Student: What is the target, and where does the binder sit?

Tutor: It is the DNA-binding MH1 domain of human SMAD1 (Mothers against decapentaplegic homolog 1). The site is mostly loops, mixing charged and hydrophobic side chains.

Student: The target sequence is: PAVKRLLGWKQGDEEEKWAEKAVDALVKKLKKKKGAMEELEKALSCPGQPSNCVTIPRSLDGRLQVSHRKGLPHVIYCRVWRWPDLQSHHELKPLECCEFPFGSKQKEVCINPYHYKRVESPVLP

The starting minibinder, 66 residues long, is: GPLSEDDLQRIFIMMFLAERDPEFRRIYRRLGGDDRAVIRLFKENPELWERARRIVEEYERAEERN

The predicted pose of the binder on its target:
Amino acid sequence: PAVKRLLGWKQGDEEEKWAEKAVDALVKKLKKKKGAMEELEKALSCPGQPSNCVTIPRSLDGRLQVSHRKGLPHVIYCRVWRWPDLQSHHELKPLECCEFPFGSKQKEVCINPYHYKRVESPVLP
Amino acid sequence: GPLSEDDLQRIFIMMFLAERDPEFRRIYRRLGGDDRAVIRLFKENPELWERARRIVEEYERAEERN
């Protein structure tokens, strides 16, 4: 019983610390872009209101490195702010309003979590 | 079927290299820019894939120094 309780604290602490690093990495990228931080704060604080794309440059392999983990940027930030149990990019579809969705292969990728909706993952072969 | 994260990595690395490396640009054009063909090429040619990854890692290191 005590061991499970202690392991629960460890697991939660590690995920929270990683999420902080992911948000810090995003903030560093957005500070370079006029208005980007404000648009993200608007989207997060008023989720029922329309918001603009908030973009970061797409990495060379499409993944974002945060500490010792890599992941797709839209999945990372959708997991941080909307769905902590999000498993993969197969569960996300961009809204029509999103001009820079991950799947568009553009040099920028939108990480506004309110520009994606969660869907059921298709069965993989 | 659906593309895995590794498949996406293969696609994006090829797109990057085709812009910057004449050999990969020629290969990419021969494949017609087709995602499935790129994935198949790298899965069937692991030495080419490893070389592609090393080149990208060199670009990433150069960018971090600047």
């Amino acid at each position: 019983p005590a061991v499970k309780r202690l392991l629960g604290w460890k697991q939660g602490d590690e995920e929270e610390k990683w999420a902080e690093k992911a948000v810090d990495a995003l903030v560093k990228k957005l500070k370079k872009k006029k208005g980007a931080m404000e648009e993200l704060e608007k989207a997060l604080s008023c989720p029922g209101q329309p918001s603009n794309c908030v973009t970061i440059p797409r990495s060379l392999d499409g993944r974002l490195q945060v500490s010792h983990r890599k992941g797709l940027p839209h999945v990372i930030y959708c997991r941080v702010w909307r769905w902590p149990d999000l498993q993969s990019h197969h569960e996300l579809k961009p809204l029509e309003c999103c001009e820079f969705p991950f799947g568009s292969k553009q040099k920028e990728v939108c990480i506004n979590p309110y520009h994606y909706k969660r869907v059921e993952s298709p069965v993989l072969p | 079927g659906p593309l895995s994260e590794d498949d996406l990595q293969r696609i994006f690395i090829m797109m990057f290299l085709a812009e910057r490396d004449p050999e990969f640009r020629r290969i990419y054009r021969r494949l017609g820019g087709d995602d499935r063909a790129v994935i198949r090429l790298f899965k069937e040619n692991p030495e080419l894939w490893e070389r592609a990854r090393r080149i990208v890692e060199e670009y990433e290191r150069a960018e971090e120094r600047n």

How are swaps in the binder judged?

Tutor: Structures and outcomes alike come from computational prediction, not measurement. Each round is compared with the reference, the best design so far.

Student: What happens with glutamine in place of Leu8 and tyrosine in place of Val56?

Tutor: The design ranks far worse. Leu8, in helix 1, rests against target His89 and Phe102, and Val56, in helix 4, against target Leu60. The variant has no reliable placement, perhaps because that hydrophobic packing is disturbed.

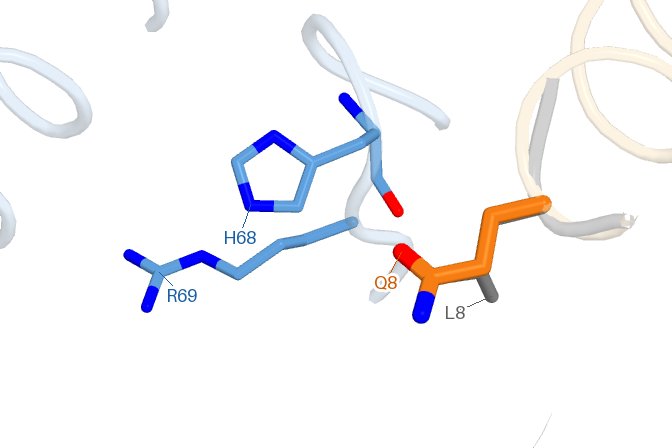
Glutamine in place of Leu8 near target His68 and Arg69, with the old binder overlaid on the new pose (old side chain gray, new orange, target blue). In every panel, a dashed line is a polar contact in that particular model; the description keeps to bonds found in a majority of the models.

Student: And threonine in place of Glu5, with isoleucine in place of Leu8?

Tutor: A large predicted loss. Glu5 forms a salt bridge with target Arg63 and touches Leu72. Threonine lacks the charge, and both newcomers branch near the backbone, which may strain helix 1. The new pose is uncertain.

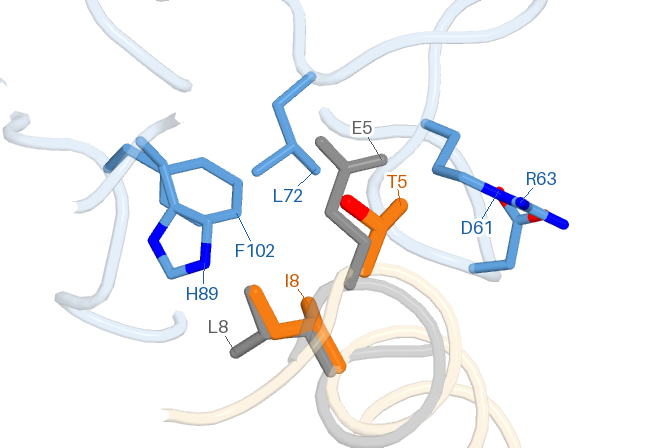
Swaps to Thr5 and Ile8, with target Asp61, Arg63, Leu72, His89 and Phe102.

Student: Histidine in place of Leu3, and alanine in place of Asp35?

Tutor: That scores far below the reference, without a dependable pose. Leu3, in the opening loop, has a backbone hydrogen bond to target His89. Asp35, in helix 3, pairs with target Lys105, an attraction alanine cannot supply.

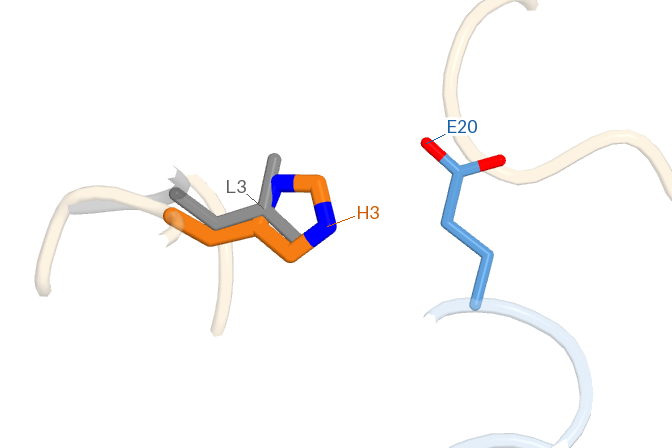
Histidine in place of Leu3 near target Glu20, old binder overlaid.

Student: Tyrosine in place of Asp6, and histidine in place of Gln9?

Tutor: This ranks worse. Asp6 pairs with target Arg63, and Gln9 hydrogen-bonds to target Asp61. Losing the acid may matter, but the new contacts are unclear.

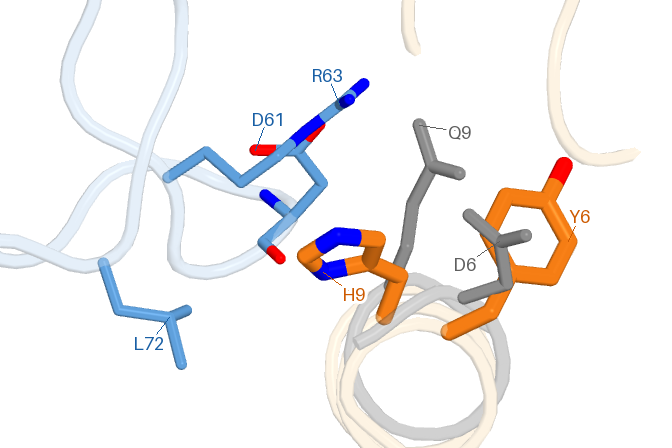
Swaps to Tyr6 and His9, with target Asp61, Arg63 and Leu72.

Student: What about phenylalanine in place of both Leu3 and Leu8?

Tutor: The pair is predicted to boost binding and enters the reference. Phe3 keeps the backbone bond to target His89, while position 8 leaves His89 but stays against target Phe102, plausibly gaining from aromatic packing. Target Arg63 trades its backbone bond with binder Glu5 for a hydrogen bond with Gln9.

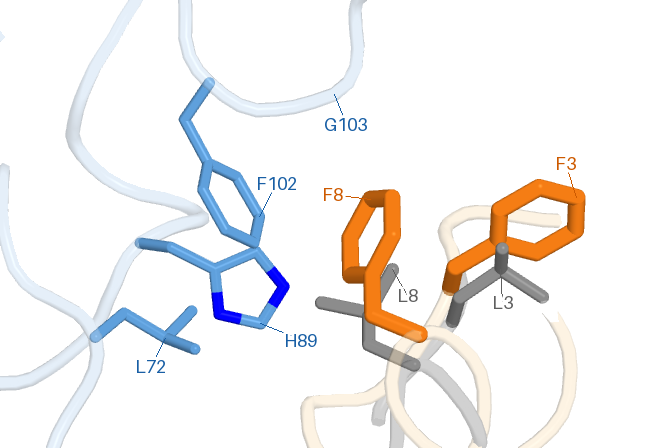
Swaps to Phe3 and Phe8, with target Leu72, His89, Phe102 and Gly103.

Student: Leucine in place of Phe3 and Phe8, plus glutamine in place of Met15?

Tutor: A much poorer predicted binder. The leucines resume their original contacts, and Gln15, like methionine, lies against target Lys105. The drop exceeds the preceding gain, suggesting that a polar amide suits lysine's hydrocarbon stem poorly.

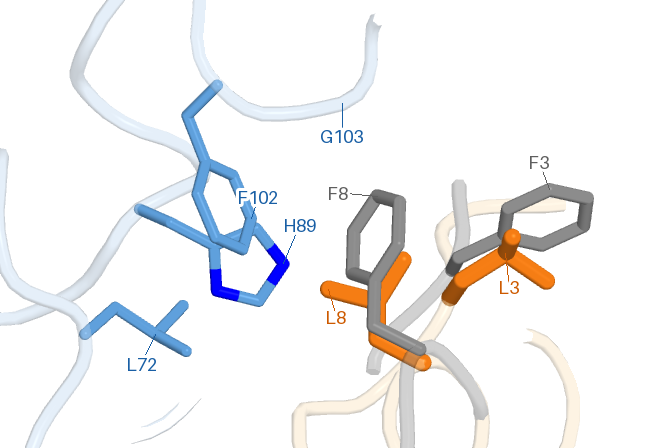
Swaps to Leu3 and Leu8, with target Leu72, His89, Phe102 and Gly103.

Student: Tyrosine in place of Met15, and tryptophan in place of Glu60?

Tutor: These are predicted to diminish binding. They still touch target Lys105 and Leu60, respectively, and binder Glu19 gains a salt bridge to target Lys107. However, binder Gln9 loses its hydrogen bonds and Phe12 leaves target Asp61, so the added bulk may shift helix 1.

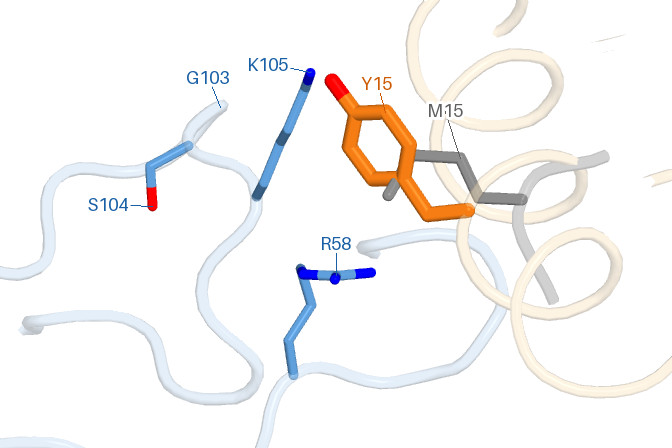
Tyrosine in place of Met15, with target Arg58, Gly103, Ser104 and Lys105.

Student: Threonine in place of Ser4, and methionine in place of Phe16?

Tutor: That scores below the reference. Position 4 only grazes target His89 either way. Met16 still meets target Leu60, perhaps less snugly than a rigid ring, and binder Glu60 comes near the like-charged target Asp61.

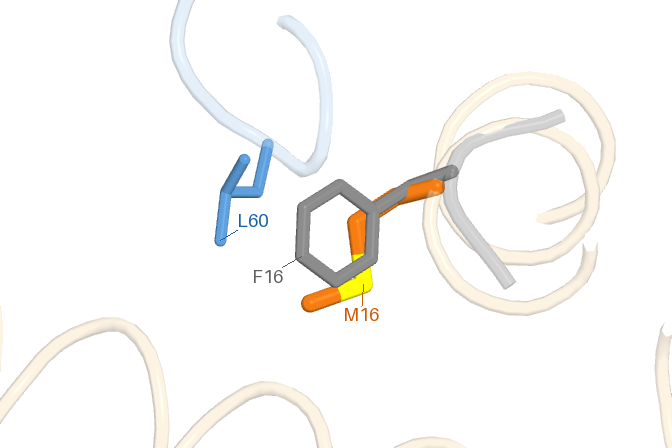
Methionine in place of Phe16, with target Leu60.

Student: Serine in place of Phe3, tyrosine in place of Phe12, and tryptophan in place of Met15?

Tutor: The predicted loss is large. Phe12 nestles among target Arg58, Asp61, Gly62 and Phe102. An added hydroxyl there, or tryptophan nearby, could crowd the site, though no trustworthy pose emerges.

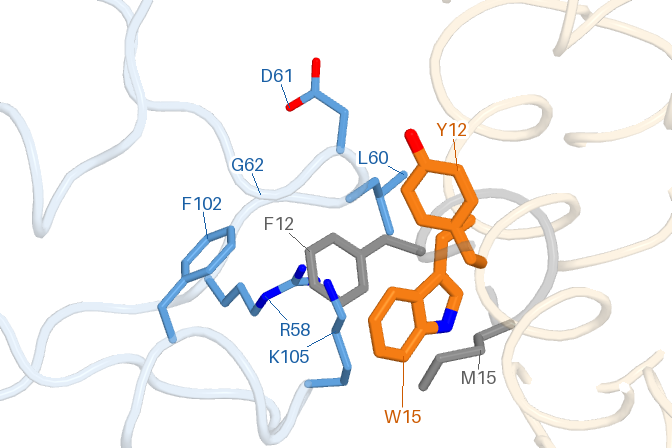
Swaps to Tyr12 and Trp15, with target Arg58, Asp61, Phe102 and Lys105.

Student: Leucine in place of Met15, and glutamine in place of Arg20?

Tutor: This ranks better, and both swaps are kept. Leu15 preserves nonpolar contact with target Lys105, and binder Glu19 gains a salt bridge to target Lys107. Position 20 has no lasting contact either way, but shedding positive charge might help near these lysines.

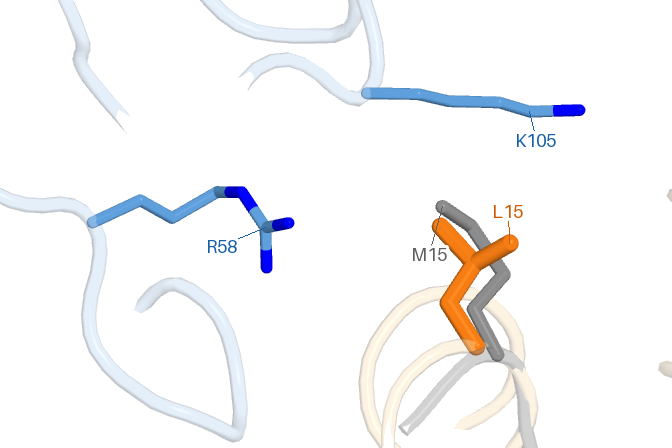
Leucine in place of Met15, with target Arg58 and Lys105.

Student: Aspartate in place of Glu5, and glutamine in place of Phe12?

Tutor: It ranks far worse, with uncertain placement. Aspartate has less reach toward target Arg63, and glutamine removes the ring at the center of the interface. Either could be responsible.

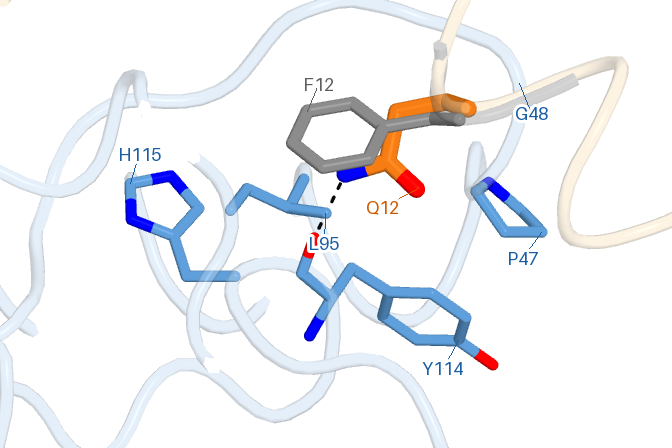
Glutamine in place of Phe12 near target Pro47, Leu95 and Tyr114, old binder overlaid.

Student: Threonine in place of Glu5, and tyrosine in place of Asp35?

Tutor: Predicted binding diminishes sharply. The acids that pair with target Arg63 and Lys105 both disappear, which may explain why the binder finds no settled position.

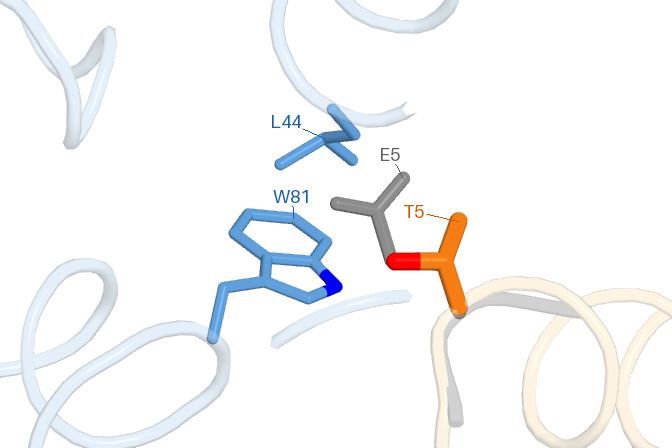
Threonine in place of Glu5 near target Leu44 and Trp81, old binder overlaid.

Student: Glutamate in place of both Pro2 and Gln9, with leucine in place of Ile55?

Tutor: It scores about level, so the reference stands. Glu2 gains a salt bridge to target Lys93 and Glu9 one to Arg63, but Glu9 also sits beside the target's negative Asp61, which loses contact with binder Phe12 and Ile13. These effects may cancel. Position 55 stays off the interface.

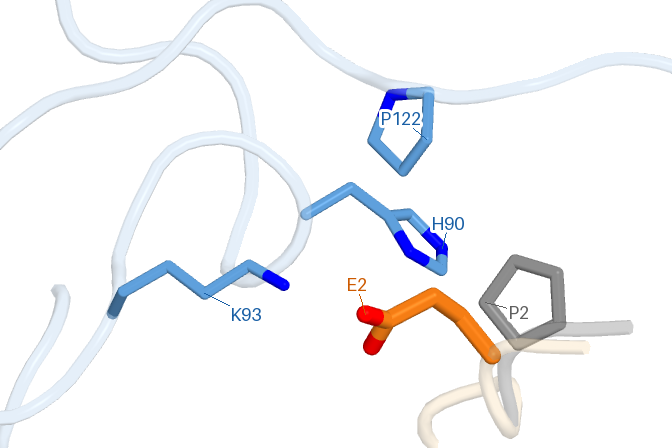
Glutamate in place of Pro2, with target His90, Lys93 and Pro122.

Student: Asparagine in place of Ile13, valine in place of Phe16, and tyrosine in place of Glu19?

Tutor: A far poorer predicted binder. The original residues meet target Asp61, Leu60 and Lys107, respectively. Reduced hydrophobic surface and a missing charge are plausible causes, but the new pose is unreliable.

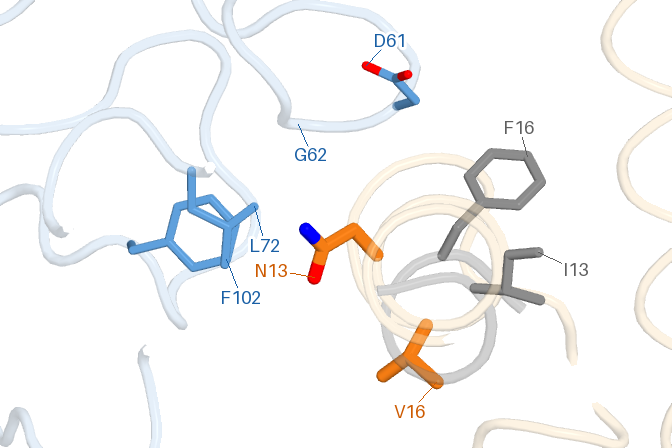
Swaps to Asn13 and Val16 near target Asp61, Gly62, Leu72 and Phe102, old binder overlaid.

Student: Leucine in place of Glu5, and glutamine in place of Phe12?

Tutor: That scores far below the reference. Leucine might suit target Leu72 but cannot pair with Arg63, and the central ring is gone too. No clear binding mode remains.

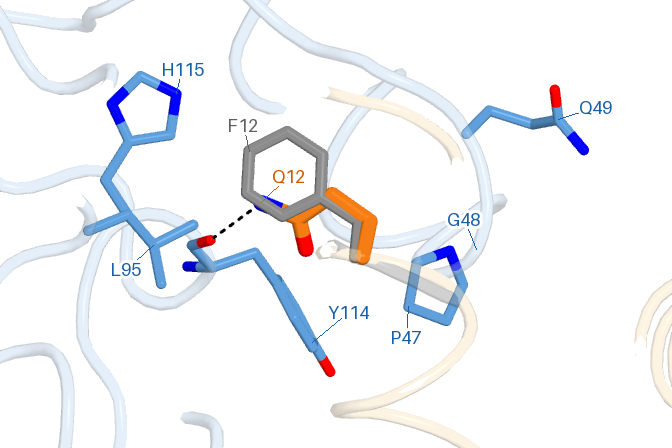
Glutamine in place of Phe12 near target Pro47, Gln49 and Tyr114, old binder overlaid.

Student: Glutamine in place of both Phe12 and Glu19, with leucine in place of Ile13?

Tutor: A heavy predicted loss, with a doubtful pose. Contacts with target Asp61 and Lys107 may suffer. Every round replacing Phe12 falls steeply, which implicates its ring, although it never changes alone.

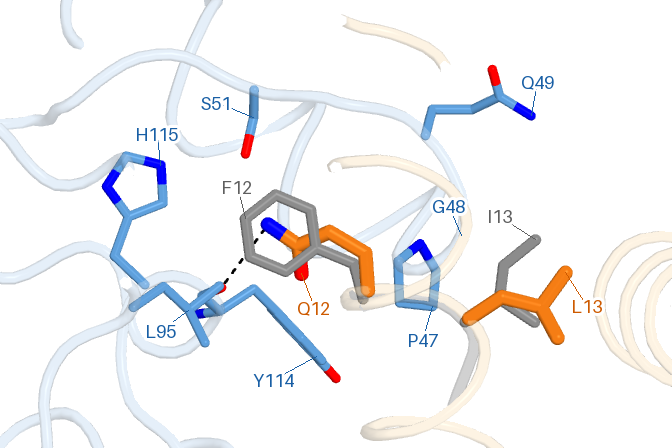
Swaps to Gln12 and Leu13 near target Pro47, Ser51 and Tyr114, old binder overlaid.

Student: Alanine in place of Gln9, phenylalanine in place of Leu41, and glutamate in place of Ala62?

Tutor: This is a better predicted binder and becomes the reference. Ala9 still touches target Asp61 but gives up the hydrogen bond to Arg63, while positions 41 and 62 make no consistent contact. The contacts don't explain the gain; alanine may stabilize the helix.

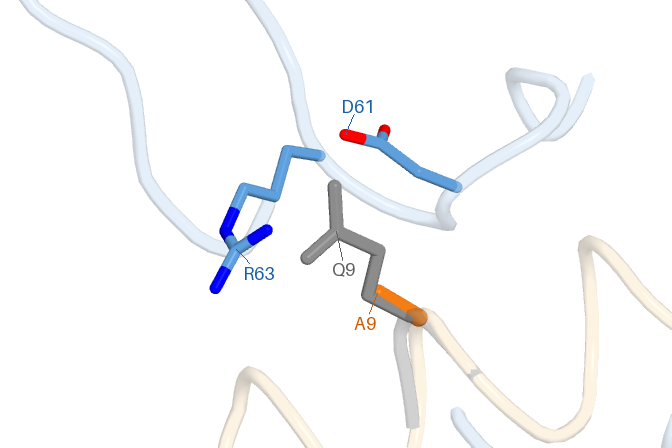
Alanine in place of Gln9, with target Asp61 and Arg63.

Student: Leucine in place of Phe8, and alanine in place of Glu62?

Tutor: It ranks worse. Leu8 still meets target Phe102, and position 62 remains off the interface. This fits a preference for a ring at position 8, though the lost negative charge could also count.

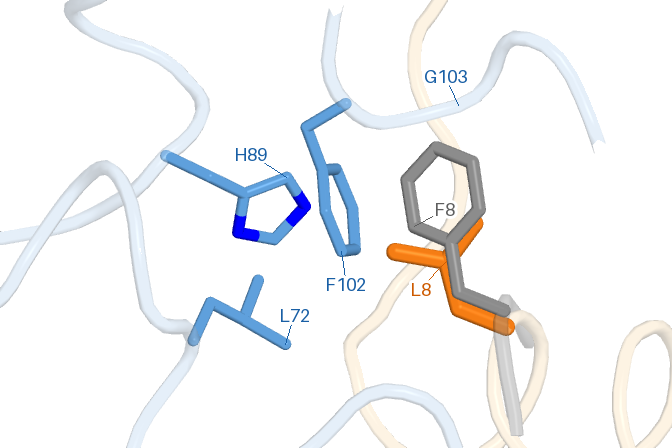
Leucine in place of Phe8, with target Leu72, His89, Phe102 and Gly103.

Student: Which design is best overall?

Tutor: The one carrying Phe3, Phe8, Ala9, Leu15, Gln20, Phe41 and Glu62. It ranks far better than the start, with a confidently predicted interface.

Its sequence is: GPFSEDDFARIFIMLFLAEQDPEFRRIYRRLGGDDRAVIRFFKENPELWERARRIVEEYEREEERN

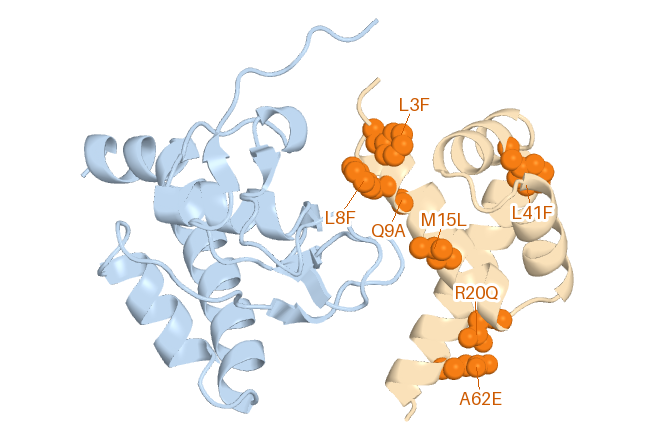
The final complex, target pale blue and binder pale orange, with side chains changed from the start as orange spheres.

Student: So what does this target want from a binder?

Tutor: The predictions favor a hydrophobic face on helix 1: Phe8 against target Phe102, Phe12 between Phe102 and the target's Arg58 to Gly62 loop, Leu15 along target Lys105, and Phe16 on target Leu60. Around it they favor acids, with Glu5 and Asp6 facing target Arg63 and Asp35 facing target Lys105. Position 3 supplies a backbone bond, and alanine suffices at 9.

Because the swaps come in groups, individual preferences are inferences. Still, the predictions argue against removing those acids, putting polar side chains at 8, 12 or 15, placing bulky rings at 15, or giving up the ring at 16.